Mutating a minibinder against FliS

Our target was the flagellar secretion chaperone FliS from Pseudomonadota: MFGLNAGVNAYAKVGVETGVVAASPARLIVMLYEGAIAACNLAIKHIRERDYAGKSADLTKAISIIENGLRASLDSKGGGEIAESLDALYVYMSKRLYLANSQSDIAAVEEVVRLLNELNEAWSALASQSAGAVPRQEPQQHSQRQLEKAYS

Our starting minibinder was: SEDEELKRFLYKFIRVLLRIMAKEGIISEEEKEDFMDEVYEVAEKNDAEEAYKEVDRLYSEFLASR

The predicted pose of the binder on its target:
Amino acid sequence: MFGLNAGVNAYAKVGVETGVVAASPARLIVMLYEGAIAACNLAIKHIRERDYAGKSADLTKAISIIENGLRASLDSKGGGEIAESLDALYVYMSKRLYLANSQSDIAAVEEVVRLLNELNEAWSALASQSAGAVPRQEPQQHSQRQLEKAYS
Amino acid sequence: SEDEELKRFLYKFIRVLLRIMAKEGIISEEEKEDFMDEVYEVAEKNDAEEAYKEVDRLYSEFLASR
């Protein structure tokens, strides 16, 4: 696991059960990011259409992915200052989206989308390089459920 | 190699964090690039696991100087 440990130490270590690639740790993280981004983009669309119930559902999904997927999977205690900065940024994003929901603030949602895209750039590069060679991580219950919600 | 891939991930990840800080006005673009040069120098001397530890120490000191 030390192949991913230095770069992904901020997330749970990979457990290998079968040797069959279902999703690498980096790929799971990318899917969480993409799910949150998709939910944010749908929220922006719904605000523009004056579908405020849809917007609330979308932003609630995005916040849940950040909190219960990304933050819940982050080993901020073991990942040093780099991981702590990432956790603080997640907290900022969740708070930003929470307030944007109450105010239907498109600019705030767009700011979070930009932050998520920038962070996902690093993970996407790793996921594409390690596909098929990285031991499968046993998904945490919250992370797996968030992926299912994001892609349902 | 796996070690090289992990170091590339480390470089890209740190660069993203620094880019965000530069956009927020916390650091300058020059400060960002100077720190990245230091990251490259330290990481080249170490395997990926030790590189992460050394880069994290440098990052902690960098933040403390803010």

Every structure and every change in binding described here was computed by a model, not measured.

We began with F9W+Y52V, which greatly underperformed the starting design, our template, in silico. In the template, F9 on helix 1 lay against target A122, W123 and L126, while Y52 on helix 3 touched target G79 and I82 and hydrogen bonded to the G79 backbone. The candidate could not be placed reliably. Perhaps tryptophan was too bulky, or valine, short and without a hydroxyl, could not replace tyrosine.

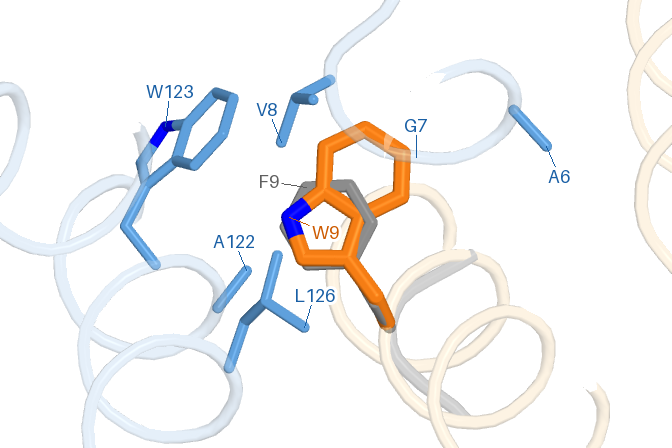
F9W overlaid on the template's pose near target A122, W123 and L126, with the old side chain gray, the new one orange and target residues blue. The close-ups each come from a single predicted structure, whose polar contacts are dashed; the text counts only contacts that most of the models share.

With F9R+V55F, predicted affinity was far lower than the template's. No dependable complex emerged, but arginine would have brought a charge into the nonpolar patch around target W123. Binder V55 had only grazed target I82, and a phenylalanine there may have lacked room.

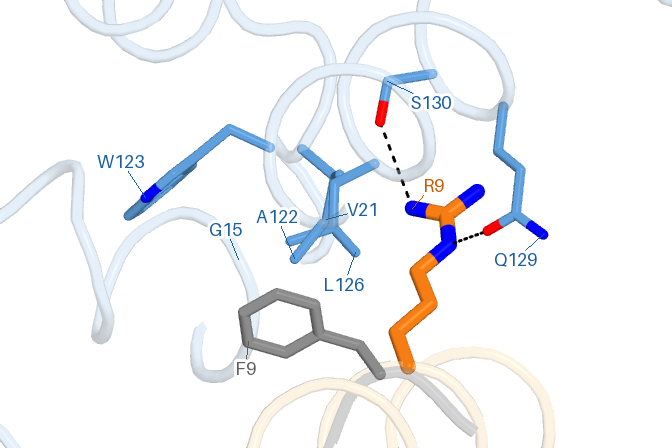
F9R with target A122, W123 and L126.

Next came E5S+F13Y, and the modelled interface deteriorated. Binder F13 had nestled among target I82, L86, A122 and W123. Tyrosine hydrogen bonded to the I82 backbone but left A122 and W123, and in the shifted pose binder I20 lost target L119. Binder S5 also gained a hydrogen bond, to target Q129. The new polar contacts apparently did not repay the lost packing.

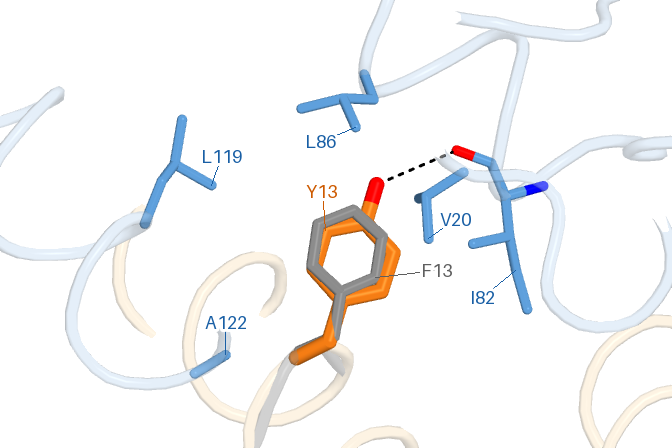
F13Y near target I82, L86 and A122, with the old binder overlaid on the new pose.

The candidate E5F+Y52I was far inferior by the score, and its position on FliS was uncertain. Binder E5 had merely brushed target L126 and Q129, whereas Y52 had made a hydrogen bond to target G79 that isoleucine cannot supply. That cast suspicion on losing the tyrosine, although it was never mutated alone.

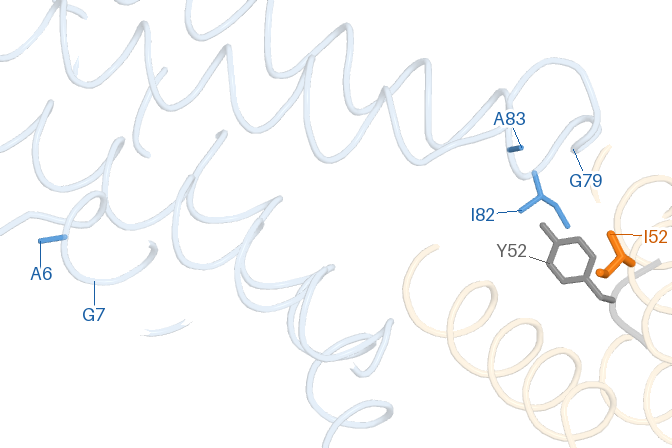
Y52I with target G79, I82 and A83.

E5N+D56K underperformed heavily in silico. Binder D56 had sat against target G80, E81 and I82, where a loop runs into a helix, and hydrogen bonded to the backbone of E81 and I82. Aspartate suits the exposed amide groups at the start of a helix, and lysine cannot accept their hydrogen bonds. Without a credible pose for the candidate, this remained a likely explanation only.

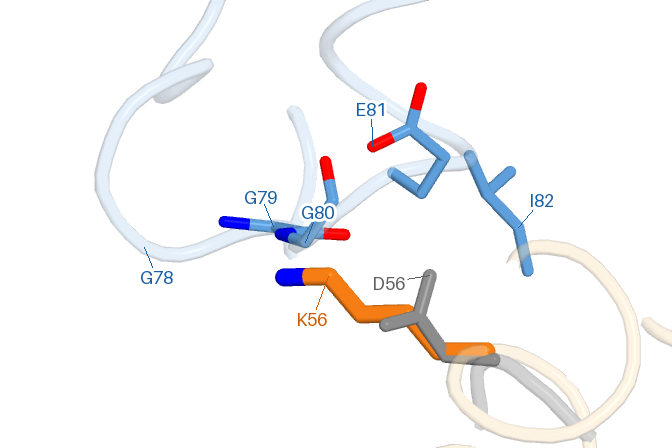
D56K overlaid on the template's pose beside target G80, E81 and I82.

With E2M+K23R, predicted affinity was far higher, and this candidate became the template. Binder position 2 had no lasting target contact before or after. On helix 1, R23 kept the salt bridge that lysine had made to target E118, despite coming near the positive target R114. Arginine's broad guanidinium group may pair better with glutamate, but the contacts did not explain so large a gain or separate the mutations.

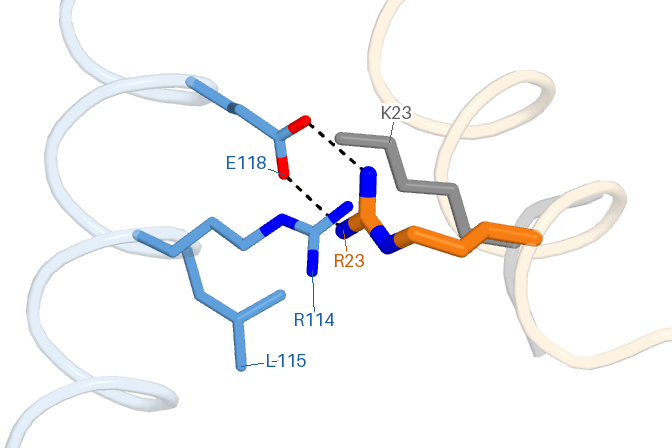
K23R with target R114, L115 and E118.

We then added R8E+V16I, and the modelled interface improved. Binder V16 had rested on target E118 and L119; isoleucine kept both and reached A122, while binder I20 picked up target L89. Binder position 8 gave up a faint contact with target Q129. The extra carbon plausibly filled a gap, though the charge reversal may also have mattered. Both mutations entered the template.

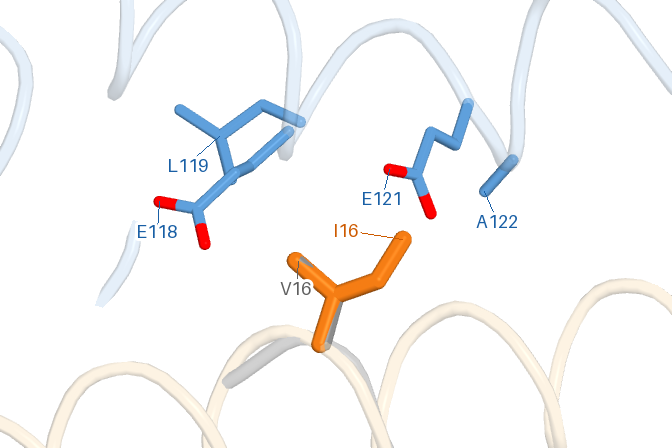
V16I near target E118, L119 and A122, with the old binder overlaid on the new pose.

Against this template, E8R+K12I was far inferior by the score and gave no trustworthy pose. E8R merely restored a residue tolerated earlier, which pointed toward K12I. Binder K12 had lain across target A122 and A125, and a branched isoleucine may fit poorly where a flexible, charged chain had been.

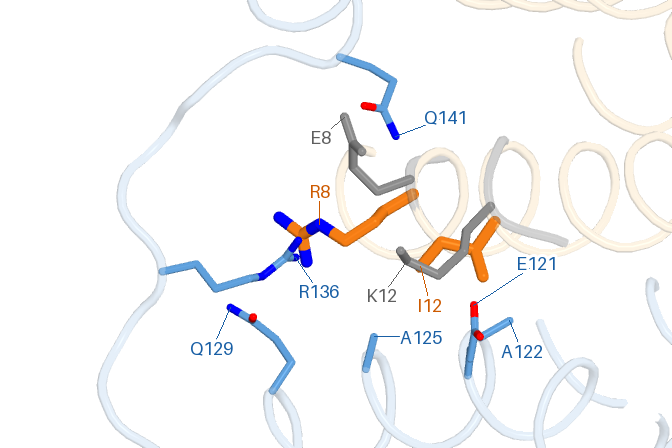
K12I and E8R overlaid on the template's pose near target A122, A125 and Q129.

Y11F+I20K made the modelled interface deteriorate sharply. Binder I20 had touched target L89 and L115, and lysine kept only L89. As the binder moved, its L17 met target S85, but its F13 left target A122 and its R19 lost a salt bridge to target E121. Since binder position 11 stayed off the interface, a charge among the leucines seemed the likelier cause.

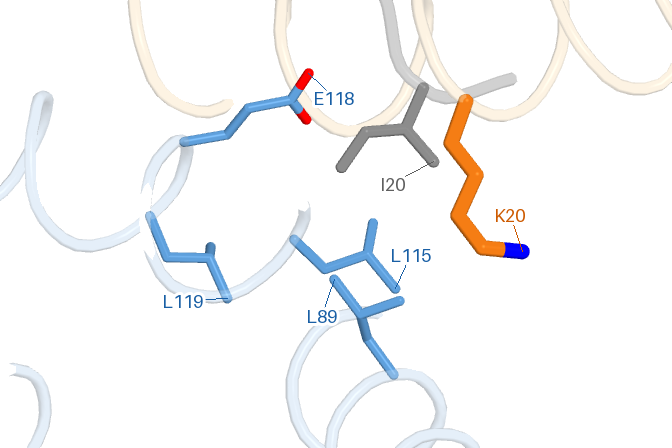
I20K with target L89, L115 and L119.

For K12L+L63K, predicted affinity was much lower. Binder L12 kept target A122 but exchanged A125 for E121. On helix 3, K63 still lay against target E81, now with a salt bridge, and hydrogen bonded to target S85. These contacts looked reasonable and did not account for the drop, although binder K12 had again been replaced.

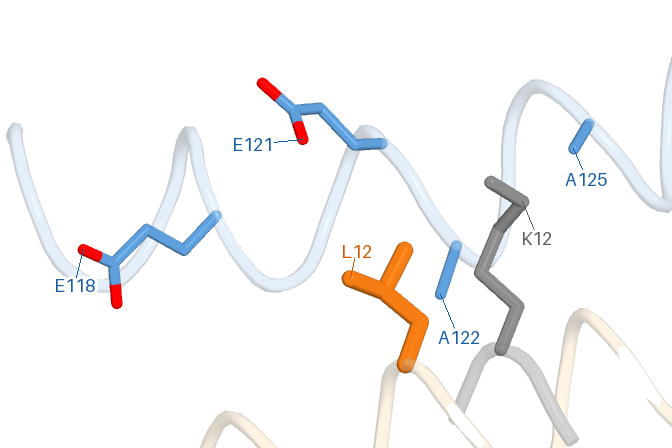
K12L with target E121, A122 and A125.

The pair L6S+E33D underperformed by a wide margin in silico. Neither binder position had a stable target contact in the template, and the new serine only skimmed target L4. Yet the pose changed, and binder F13 lost target A122. Serine and aspartate both favor helices less than the residues they replaced, so the effect may have been indirect.

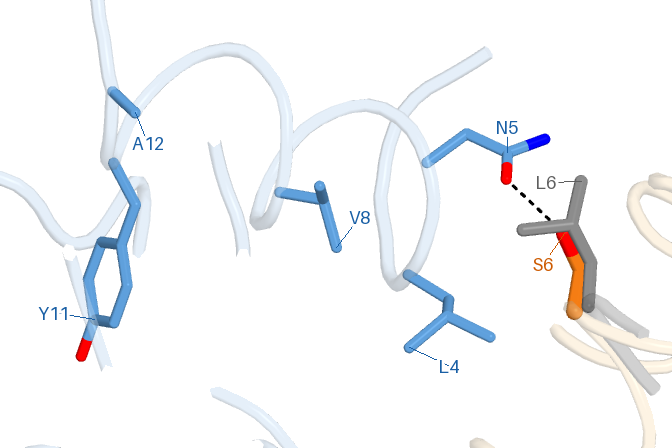
L6S with target L4, N5 and V8.

F9M+E44H was much inferior by the score. Methionine reached the same target residues as phenylalanine, A122, W123 and L126, and position 44 on binder helix 2 stayed clear of FliS. But the binder resettled: its F13 traded target I82 and L86 for W123, its K12 lost target A125, and its L17 gained target S85. A rigid ring at position 9 may hold the helix in register better than a flexible chain.

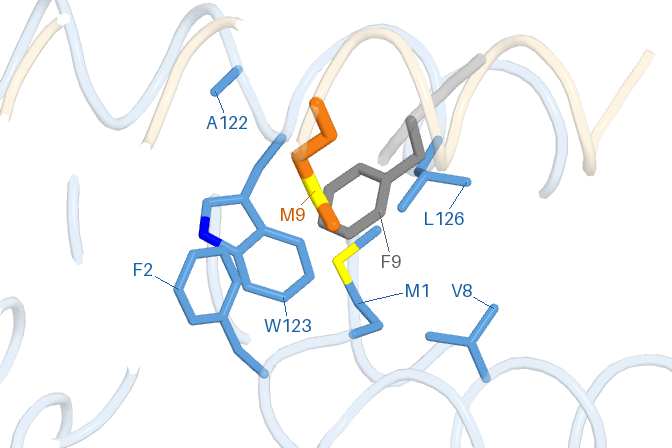
F9M with target A122, W123 and L126.

With R23Y+Y40S, the modelled interface deteriorated greatly. Binder Y23 made no persistent contact, so the salt bridge from this position to target E118 vanished, and in the altered pose binder K12 left target A122. Binder position 40 engaged the target in neither form. The lost charge pair was the natural suspect, though Y40S might have disturbed the binder's own fold.

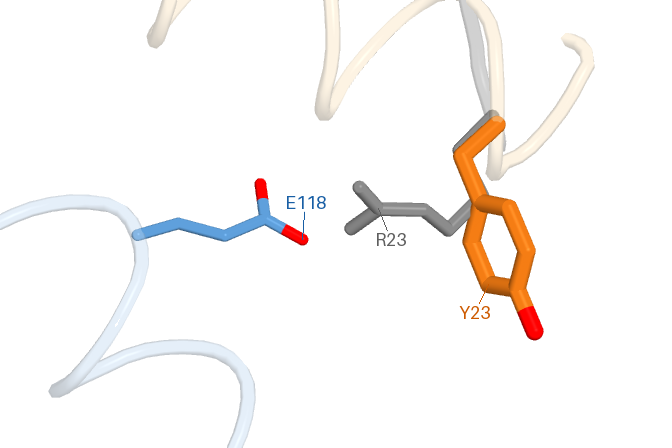
R23Y with target E118.

E24R+A43V outperformed the template in silico and replaced it. Binder E24 had held no steady contact in the template, and in the starting design it had sat near the like-charged target E111. Arginine formed a salt bridge with E111 and leaned on target Y92. The pose adjusted, and binder E8 gained a hydrogen bond to target Q129. Binder V43 stayed outside the interface, so matching the target's charge probably mattered more.

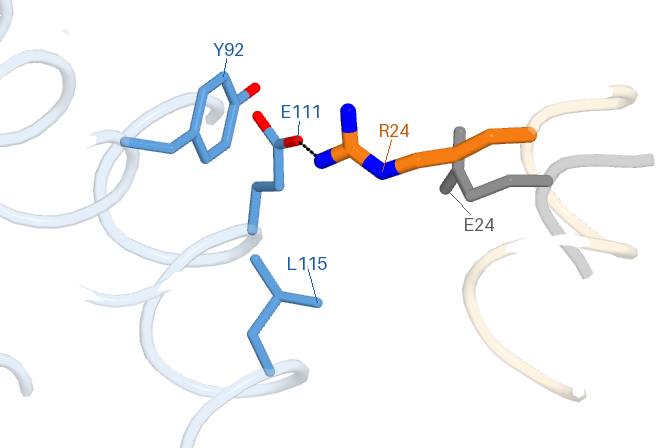
E24R with target Y92, E111 and L115.

From there, R24I+Y59S gave far lower predicted affinity, with no convincing placement on the target. Isoleucine could not preserve the salt bridge to target E111. Binder Y59 had covered target E81, I82 and S85 and hydrogen bonded to S85, and serine was presumably too short to do the same. Either loss could have been responsible.

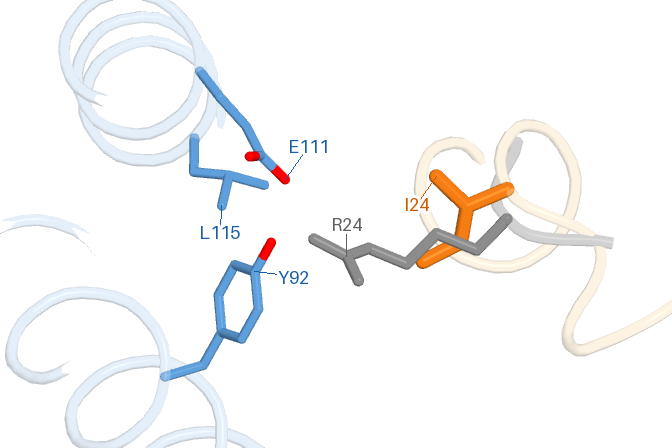
R24I overlaid on the template's pose near target Y92, E111 and L115.

The candidate E5Y+F9R strongly underperformed in silico. Binder position 5 moved from target Q129 onto A125 and L126. Binder R9 hydrogen bonded to the target A122 backbone and touched A125, but abandoned the ring's packing against target L4, W123 and L126. The binder shifted, its E8 losing target Q129, its Y52 target F2, and its D56 the packing against target E81. Again, arginine seemed ill suited to this nonpolar patch.

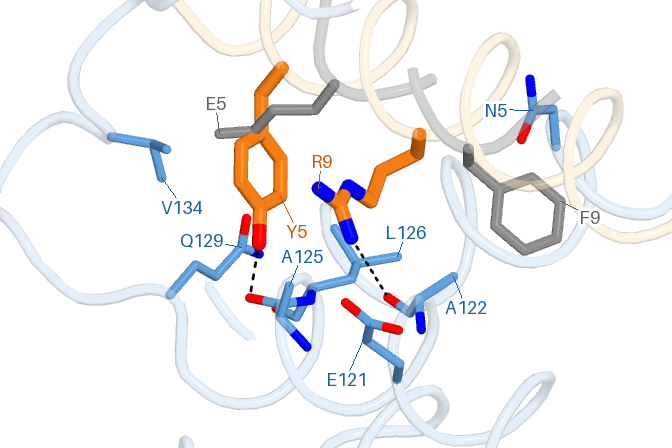
F9R and E5Y with target A122, A125, L126 and Q129.

E8G+Y59Q proved far inferior by the score, and no reliable complex was obtained. Glycine removed the side chain that had bonded to target Q129 and may have loosened helix 1. Glutamine can make hydrogen bonds, but lacks the flat ring that binder Y59 had laid over target E81, I82 and S85.

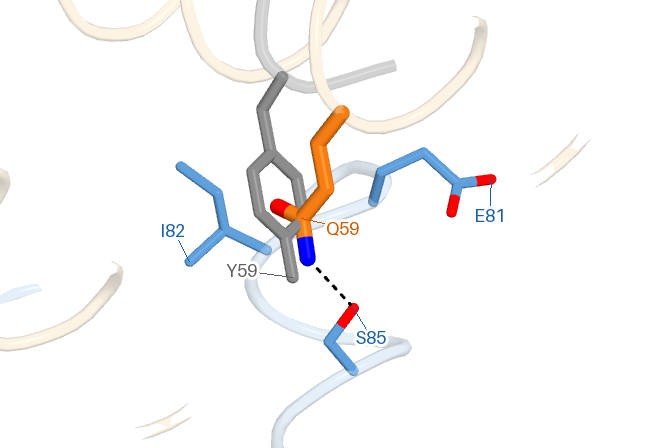
Y59Q with target E81, I82 and S85.

With E5A+S60A, predicted affinity was about the same, and we kept the template. Binder A5 lost target Q129 and just brushed L126, while binder A60 touched target E81 as serine had. Binder L6 gained target L126, and binder R23 drew near the like-charged target R114. Neither replaced polar group appeared essential.

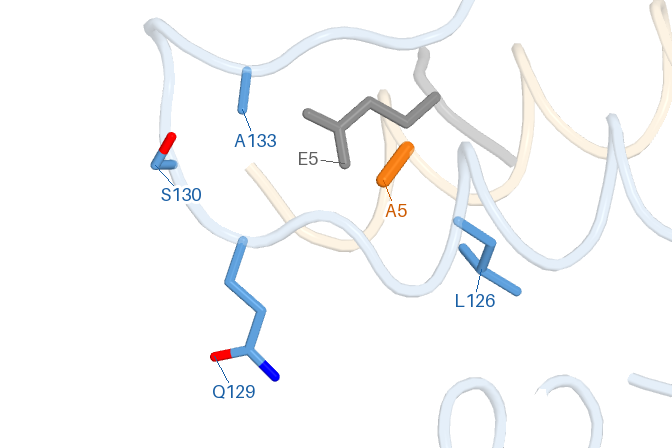
E5A with target L126, Q129 and S130.

Under F13V+V55Y, the modelled interface deteriorated severely. Binder F13 had spanned target I82, L86, L119 and A122, whereas valine scarcely reached L119. Binder Y55 gained target E81 and a hydrogen bond to S85, and binder L17 met target L89. However, the shifted binder lost the contacts of its E8, I14 and I16 with target Q129, I82 and A122, respectively. The additions seemingly could not make up for a hollow at the center.

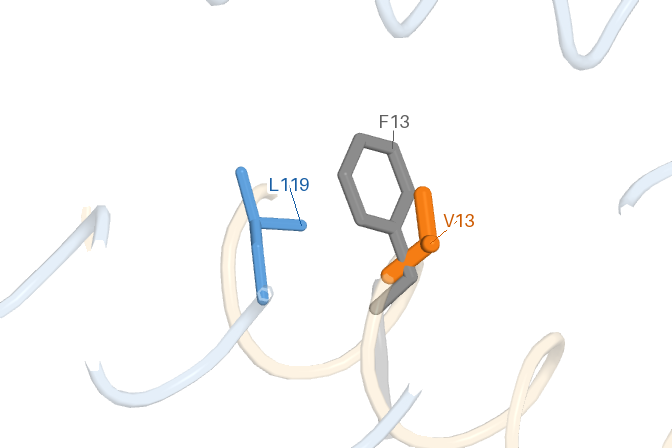
F13V near target L119, with the old binder overlaid on the new pose.

The best design overall carried E2M+R8E+V16I+K23R+E24R+A43V, and its predicted affinity was far higher than that of the start. Its sequence was: SMDEELKEFLYKFIRILLRIMARRGIISEEEKEDFMDEVYEVVEKNDAEEAYKEVDRLYSEFLASR

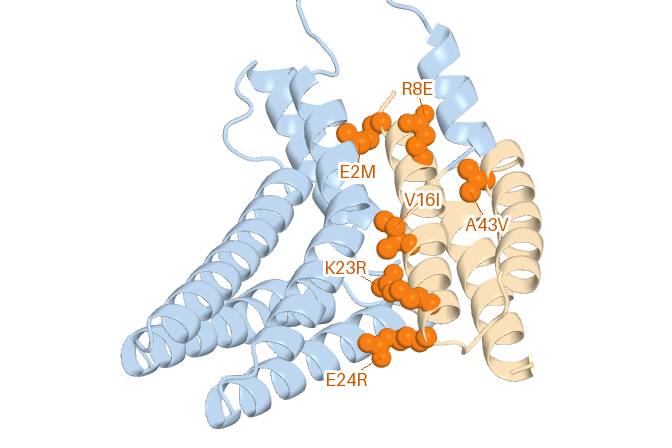
The whole final complex, with the target pale blue, the binder pale orange and side chains that differ from the start as orange spheres.

So what did FliS want from a binder? Because mutations came in pairs, each preference is an inference. On binder helix 1, the predictions favored a nonpolar stripe: phenylalanine at 9 against target W123 and L126, phenylalanine at 13 between target I82, L86 and L119, and isoleucines at 16 and 20. Beside it they favored lysine at 12, and arginines at 23 and 24 facing target E118 and E111. On binder helix 3, they favored Y52 and D56 bonding to the target backbone around G79 to I82, and the ring and hydroxyl of Y59 at target S85.

Binder positions 5 and 60 tolerated alanine. The predictions disfavored candidates that put charge into the nonpolar stripe, replaced its phenylalanines, removed the flanking positive charges or stripped away the backbone hydrogen bonds, even when new contacts appeared elsewhere.